Client: The target is Golgi-associated plant pathogenesis-related protein 1: MGKSGKDVADRWYSEIKSYNFQQPGFTSGTGHFTAMVWKNTKKIGVGKASASDGSSFVVARYFPAGNIVNQGFFEENVPPPKK

The starting minibinder is: SDAVLDALVDEIMDEIERALARGGEKIIVRFEPDPNDPDLVNAYINLGPYGESIKVNDMPRRLARRFKREFFRELRRRGIDLSNFIISDDDDDQ

Where do they meet?

Consultant: The binder's third strand pairs with the target's backbone at Val58, Ala60 and Tyr62, while its helices cover target Phe57 and form salt bridges with target Arg61. All structures and binding outcomes here are predictions, not measurements. Each trial alters the template, the best design so far.

Client: What does L63V do? Leu63, in the second helix, rests on target Ala51 and Phe57.

Consultant: Predicted affinity hardly moves, so the template stays. Valine reaches the same residues, which may be enough.

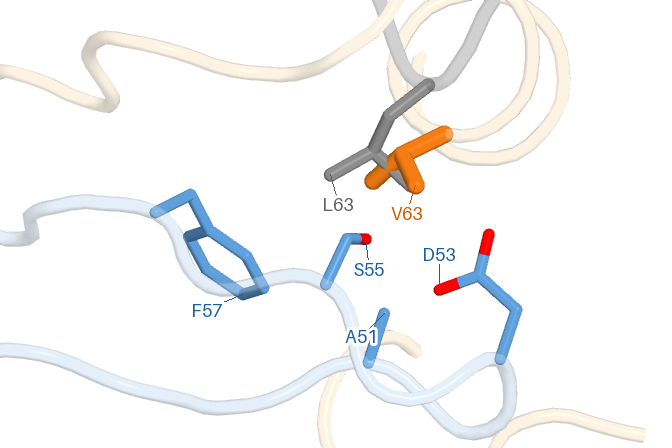
L63V near target Ala51 and Phe57, with the old side chain gray, the new orange and target residues blue. In every panel, a dashed line is a polar contact in that particular model; some don't hold up in repeat predictions, and the text doesn't count them.

Client: And V4L+I54E? First-helix Val4 grazes target Ala49, Ser50 and Phe57; third-strand Ile54 lies against target Arg61.

Consultant: The pair is strongly disfavored by the calculation. Leu4 only brushes target Ser50, while Glu54 gains a salt bridge with Arg61. These contacts don't explain the loss.

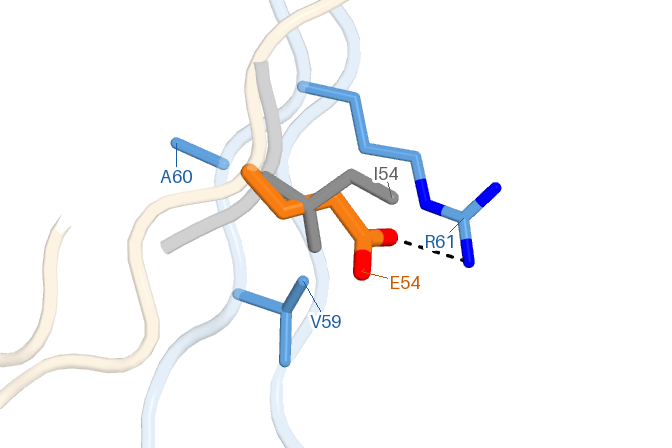
I54E beside target Val59, Ala60 and Arg61.

Client: What about Y44F? Tyr44, on the second strand, skims target Phe26, Gly66 and Asn67.

Consultant: It is predicted to boost binding and enters the template. Phenylalanine nestles against target Phe26, Gly31 and His32, and binder Arg30 and Glu32 gain hydrogen bonds to the target's backbone. Shedding the hydroxyl probably lets the ring settle closer.

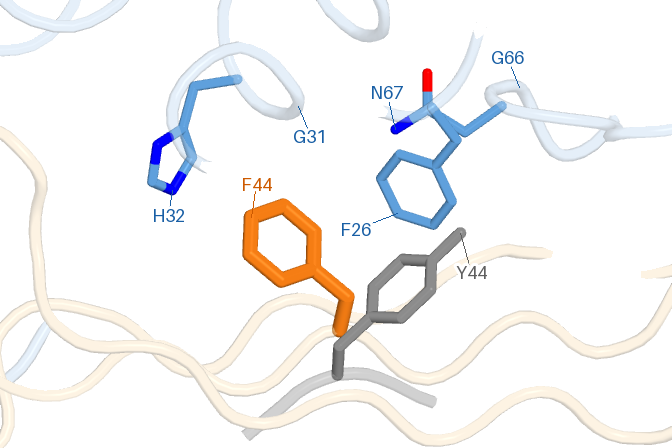
Y44F among target Phe26, Gly31 and His32.

Client: N57A+D58M changes the third strand. Asn57 contacts target Trp12 and hydrogen-bonds to His32 and Val58; Asp58 forms a salt bridge with target Arg11.

Consultant: Predicted affinity is higher, and both substitutions carry forward. Ala57 makes little contact, while Met58 meets target Val8 and Trp12 and takes over backbone pairing with Val58. The strand seems to slip by one residue. Added nonpolar contact may help, but neither substitution can be credited alone.

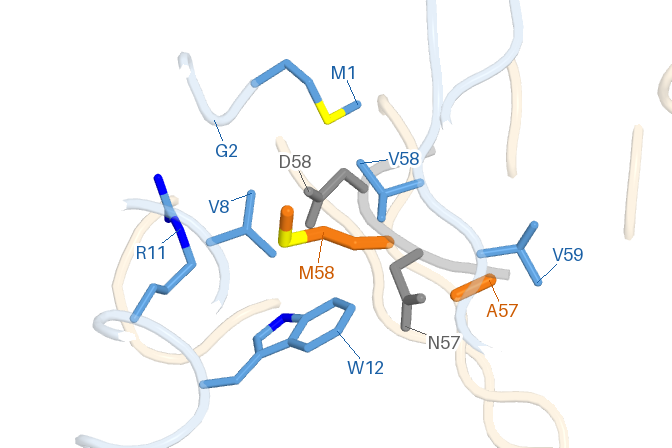
N57A+D58M near target Val8, Arg11, Trp12 and Val58.

Client: How does R66D fare? Second-helix Arg66 has a salt bridge to target Asp53.

Consultant: It is computed to be unfavorable. Asp66 finds no lasting contact, and probably suffers from replacing an attraction with a like charge.

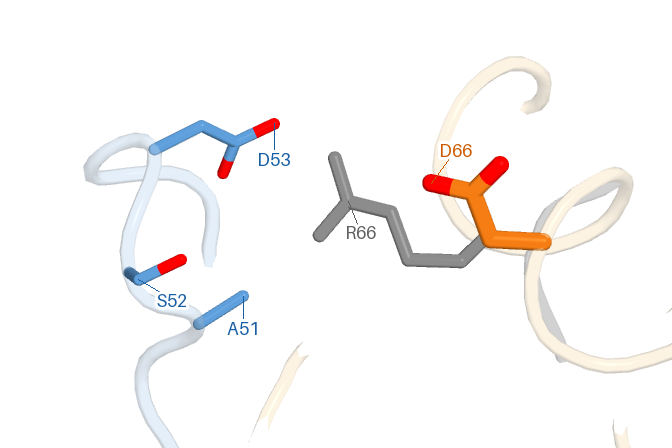
R66D near target Ser52 and Asp53.

Client: And D2L? Asp2, near the binder's N-terminus, lies against target Ala51 and hydrogen-bonds to Ser52.

Consultant: This is predicted to diminish binding. Leucine merely grazes those residues, and its side chain cannot hydrogen-bond, which likely accounts for the cost.

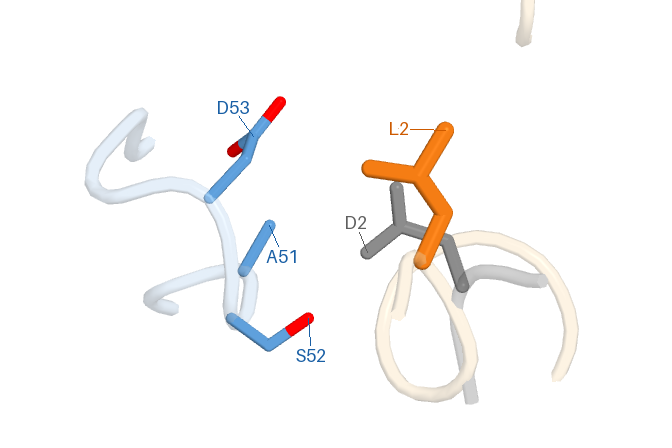
D2L beside target Ala51 and Ser52.

Client: What of G51L+V56L? Loop residue Gly51 brushes target Ala65; third-strand Val56 touches target His32 and Tyr62 and pairs with Ala60.

Consultant: Predicted affinity is far lower. Leu56 keeps those contacts and adds target Ala35, while Leu51 has no stable partner. The loop may need glycine's flexibility, or Leu56 may crowd the strand; this trial cannot separate them.

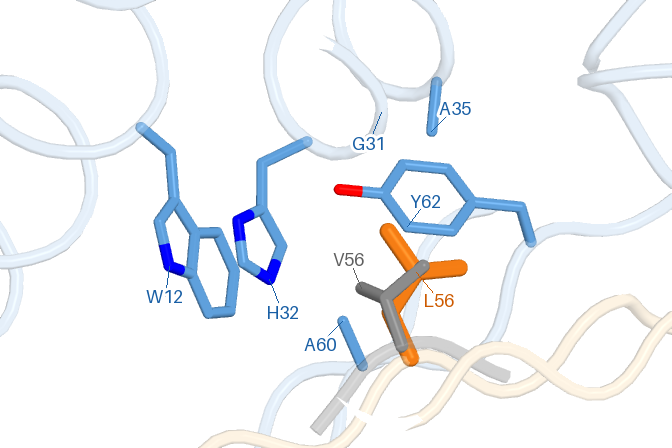
V56L among target His32, Ala35, Ala60 and Tyr62.

Client: And E32I+I54K? First-strand Glu32 hydrogen-bonds to target Ser28 and Gly29; Ile54 now pairs with target Tyr62 and touches the Ala65 to Asn67 loop.

Consultant: The calculation heavily disfavors it. No reliable bound arrangement emerges, so there are no new contacts to explain why.

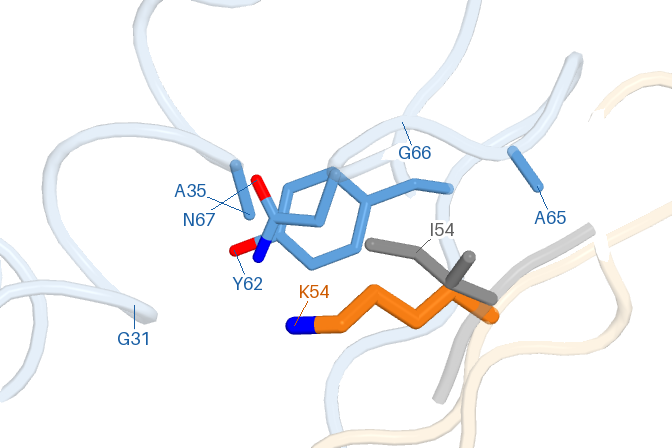
I54K near target Tyr62, Ala65 and Asn67.

Client: What happens with L40R? Second-strand Leu40 leans on target Met1.

Consultant: Predicted affinity is lower. Arginine hydrogen-bonds to the backbone of target Ser56, apparently a poor exchange for nonpolar packing.

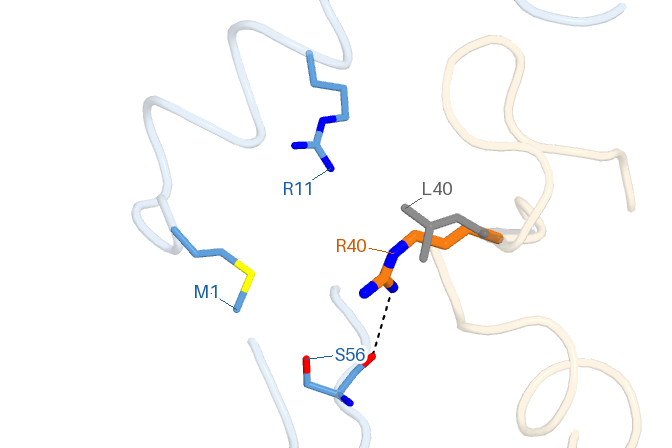
L40R near target Met1, Arg11 and Ser56.

Client: And K55V? Third-strand Lys55 sits against target Arg61, also positively charged.

Consultant: The calculation favors it, making this the template. Val55 touches target Tyr62 and pairs with Ala60, restoring the starting strand alignment, and binder Glu15 regains its salt bridge to target Arg61. Relieved repulsion and valine's preference for strands plausibly both contribute.

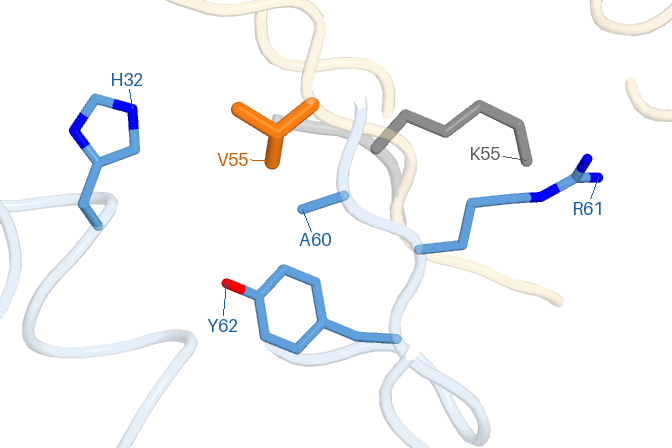
K55V beside target Ala60, Arg61 and Tyr62.

Client: What about R62K? Second-helix Arg62 has no persistent target contact in this comparison.

Consultant: It is computed to be neutral and isn't kept. Lysine finds no partner either.

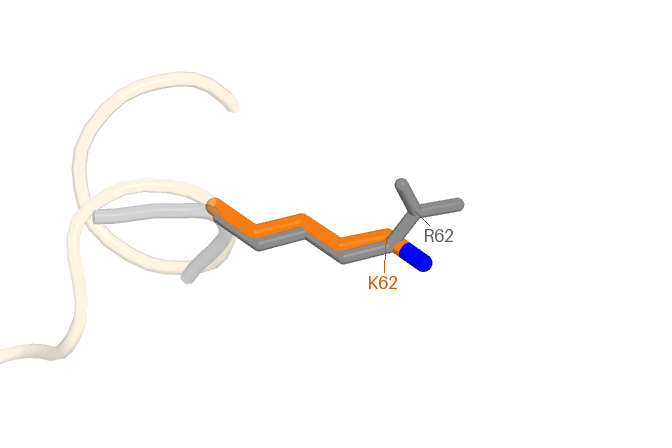
R62K, with no target residue close enough to draw.

Client: And S53Q? Third-strand Ser53 pairs with target Tyr62, touches Ala65 and hydrogen-bonds to Gly66.

Consultant: This is computed to be favorable and joins the template. Glutamine keeps the pairing and packing, and trades the Gly66 bond for packing and a hydrogen bond with target Asn67. Its longer reach seems to suit that loop.

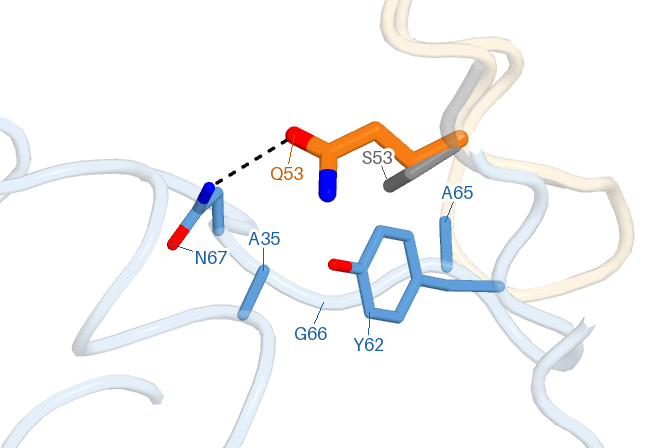
S53Q among target Tyr62, Ala65, Gly66 and Asn67.

Client: How does I54E do alone? In this template, Ile54 only skims target Val59, Ala60 and Arg61.

Consultant: It is predicted to diminish binding. Glu54 pairs with target Tyr62 and hydrogen-bonds to Asn67, while binder Leu8 loses target Phe57. The strand may slip again. With the earlier paired substitutions, this hints that charge suits this position less than isoleucine does.

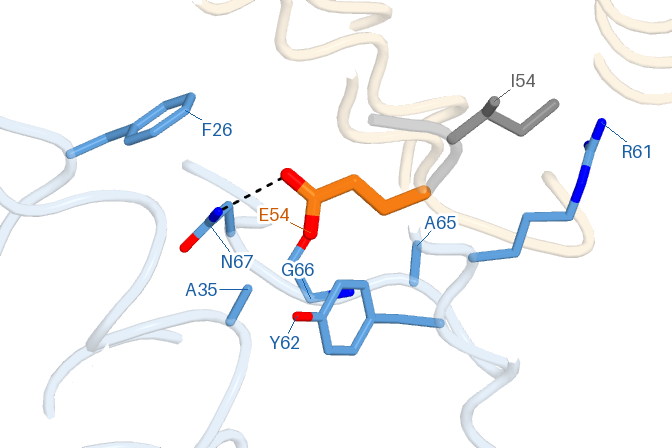
I54E near target Arg61, Tyr62 and Asn67.

Client: And A57K? Ala57 now pairs with the backbone of target Val58.

Consultant: Predicted affinity is much lower. Lysine keeps the pairing and reaches target Trp12, but approaches target Arg11, so repulsion is the likely cause.

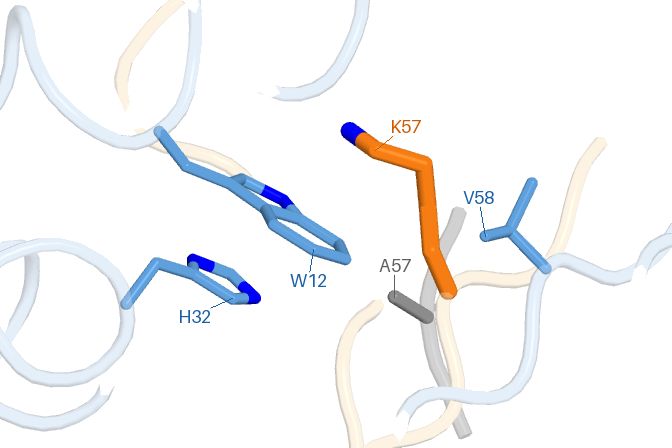
A57K beside target Trp12, His32 and Val58.

Client: What does E52Y do? Loop residue Glu52 lies against target Phe63 and forms a salt bridge with Arg61.

Consultant: The calculation has no clear preference, so Glu52 stays. Tyrosine touches both residues, perhaps offsetting the salt bridges lost here and at binder Glu15.

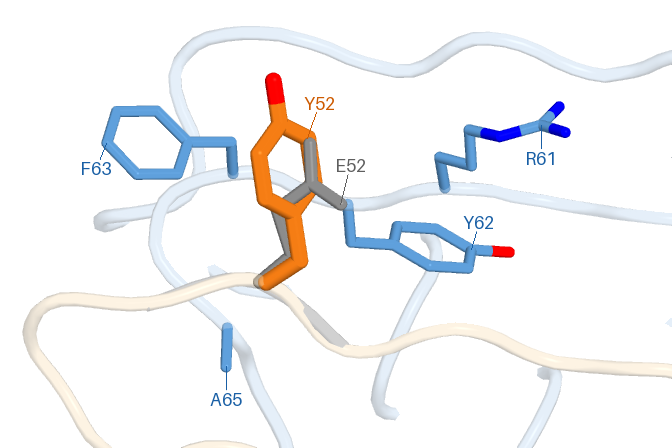
E52Y beside target Arg61 and Phe63.

Client: And R62H? In this comparison, Arg62 does form a salt bridge with target Asp53.

Consultant: Predicted binding is about level, and arginine remains. Histidine hydrogen-bonds to Asp53 instead. A bridge that appears so inconsistently probably contributes little.

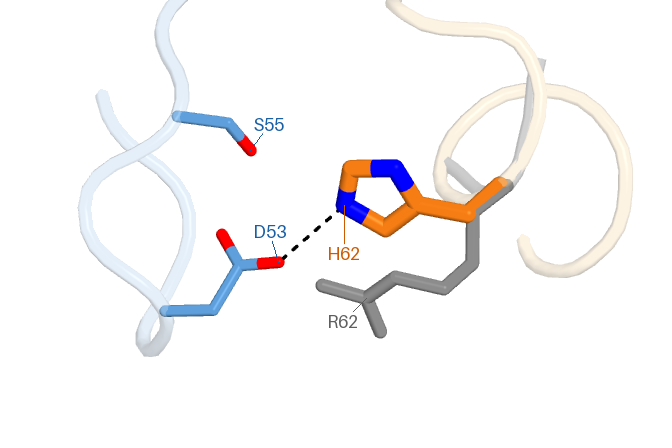
R62H near target Asp53 and Ser55.

Client: What about V4K+I28A? Val4 grazes target Ala49, Ser50 and Phe57; first-strand Ile28 rests on target Val69.

Consultant: Predicted affinity is essentially unchanged, and neither is adopted. Lys4 brushes target Ser50 and Ala28 loses contact, suggesting that both positions are peripheral.

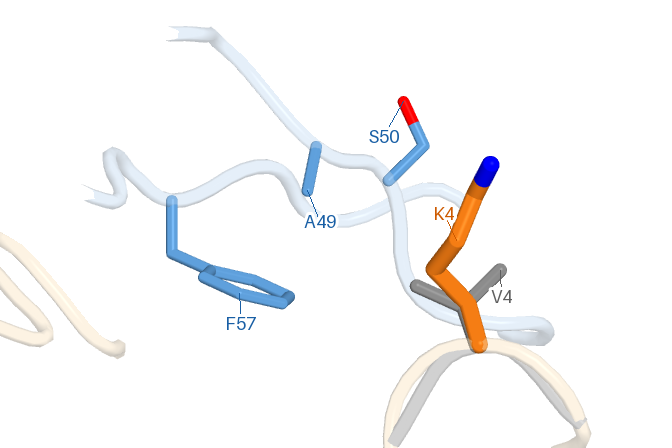
V4K near target Ala49, Ser50 and Phe57.

Client: And P49D+M58R? Loop residue Pro49 sits on target Ile68; Met58 now lies against target Met1 and Arg11.

Consultant: The pair is disfavored by the calculation. Asp49 keeps only glancing contacts, Arg58 brings positive charge near target Arg11, and binder Asp34 loses its salt bridge to that residue. Lost packing, repulsion or both could be responsible.

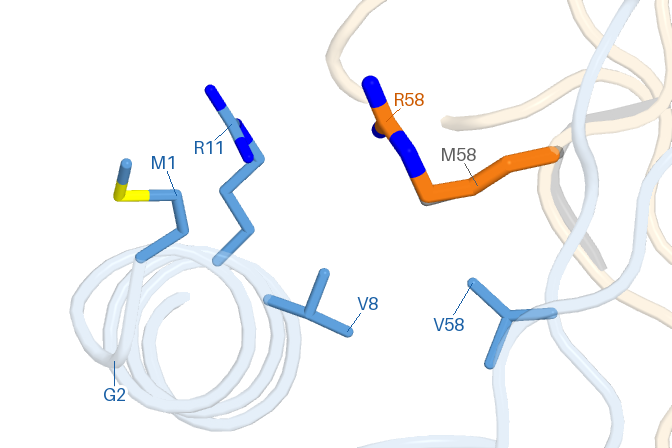
M58R near target Met1, Val8 and Arg11.

Client: Which design comes out best overall?

Consultant: The one carrying Y44F+S53Q+K55V+N57A+D58M, with predicted affinity far higher than at the start: SDAVLDALVDEIMDEIERALARGGEKIIVRFEPDPNDPDLVNAFINLGPYGEQIVVAMMPRRLARRFKREFFRELRRRGIDLSNFIISDDDDDQ

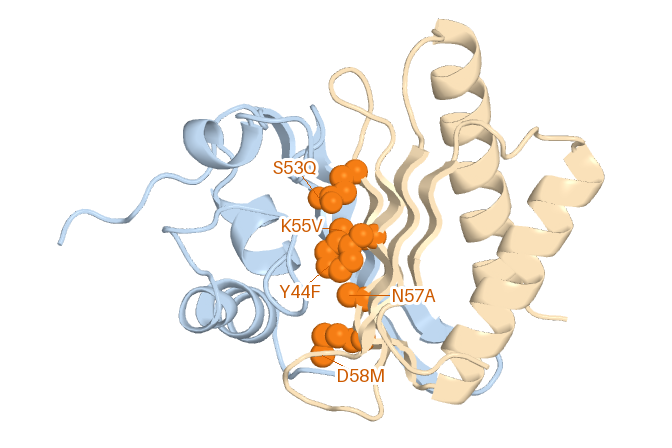
The final complex, with the target pale blue, the binder pale orange and side chains that differ from the start as orange spheres.

Client: What does this target want from a binder?

Consultant: The predictions favor a strand whose Gln53, Val55 and Ala57 pair with target Tyr62, Ala60 and Val58, respectively. That means a long polar side chain at binder position 53, a branched nonpolar one at 55, and alanine with methionine at 57 and 58, supported only as a pair. Alongside, they favor phenylalanine at 44 against target Phe26 and His32.

Nonpolar binder residues such as Leu8 and Leu63 cover target Phe57, while the binder's Glu11, Glu15 and Glu52 complement target Arg61. The calculation also prefers keeping a hydrogen-bonding aspartate at binder position 2, leucine at 40, isoleucine at 54 and arginine at 66, whereas 62 is tolerant. It disfavors positive charge near target Arg11 or Arg61, negative charge near target Asp53, and charged replacements for binder Ile54, even when they add contacts.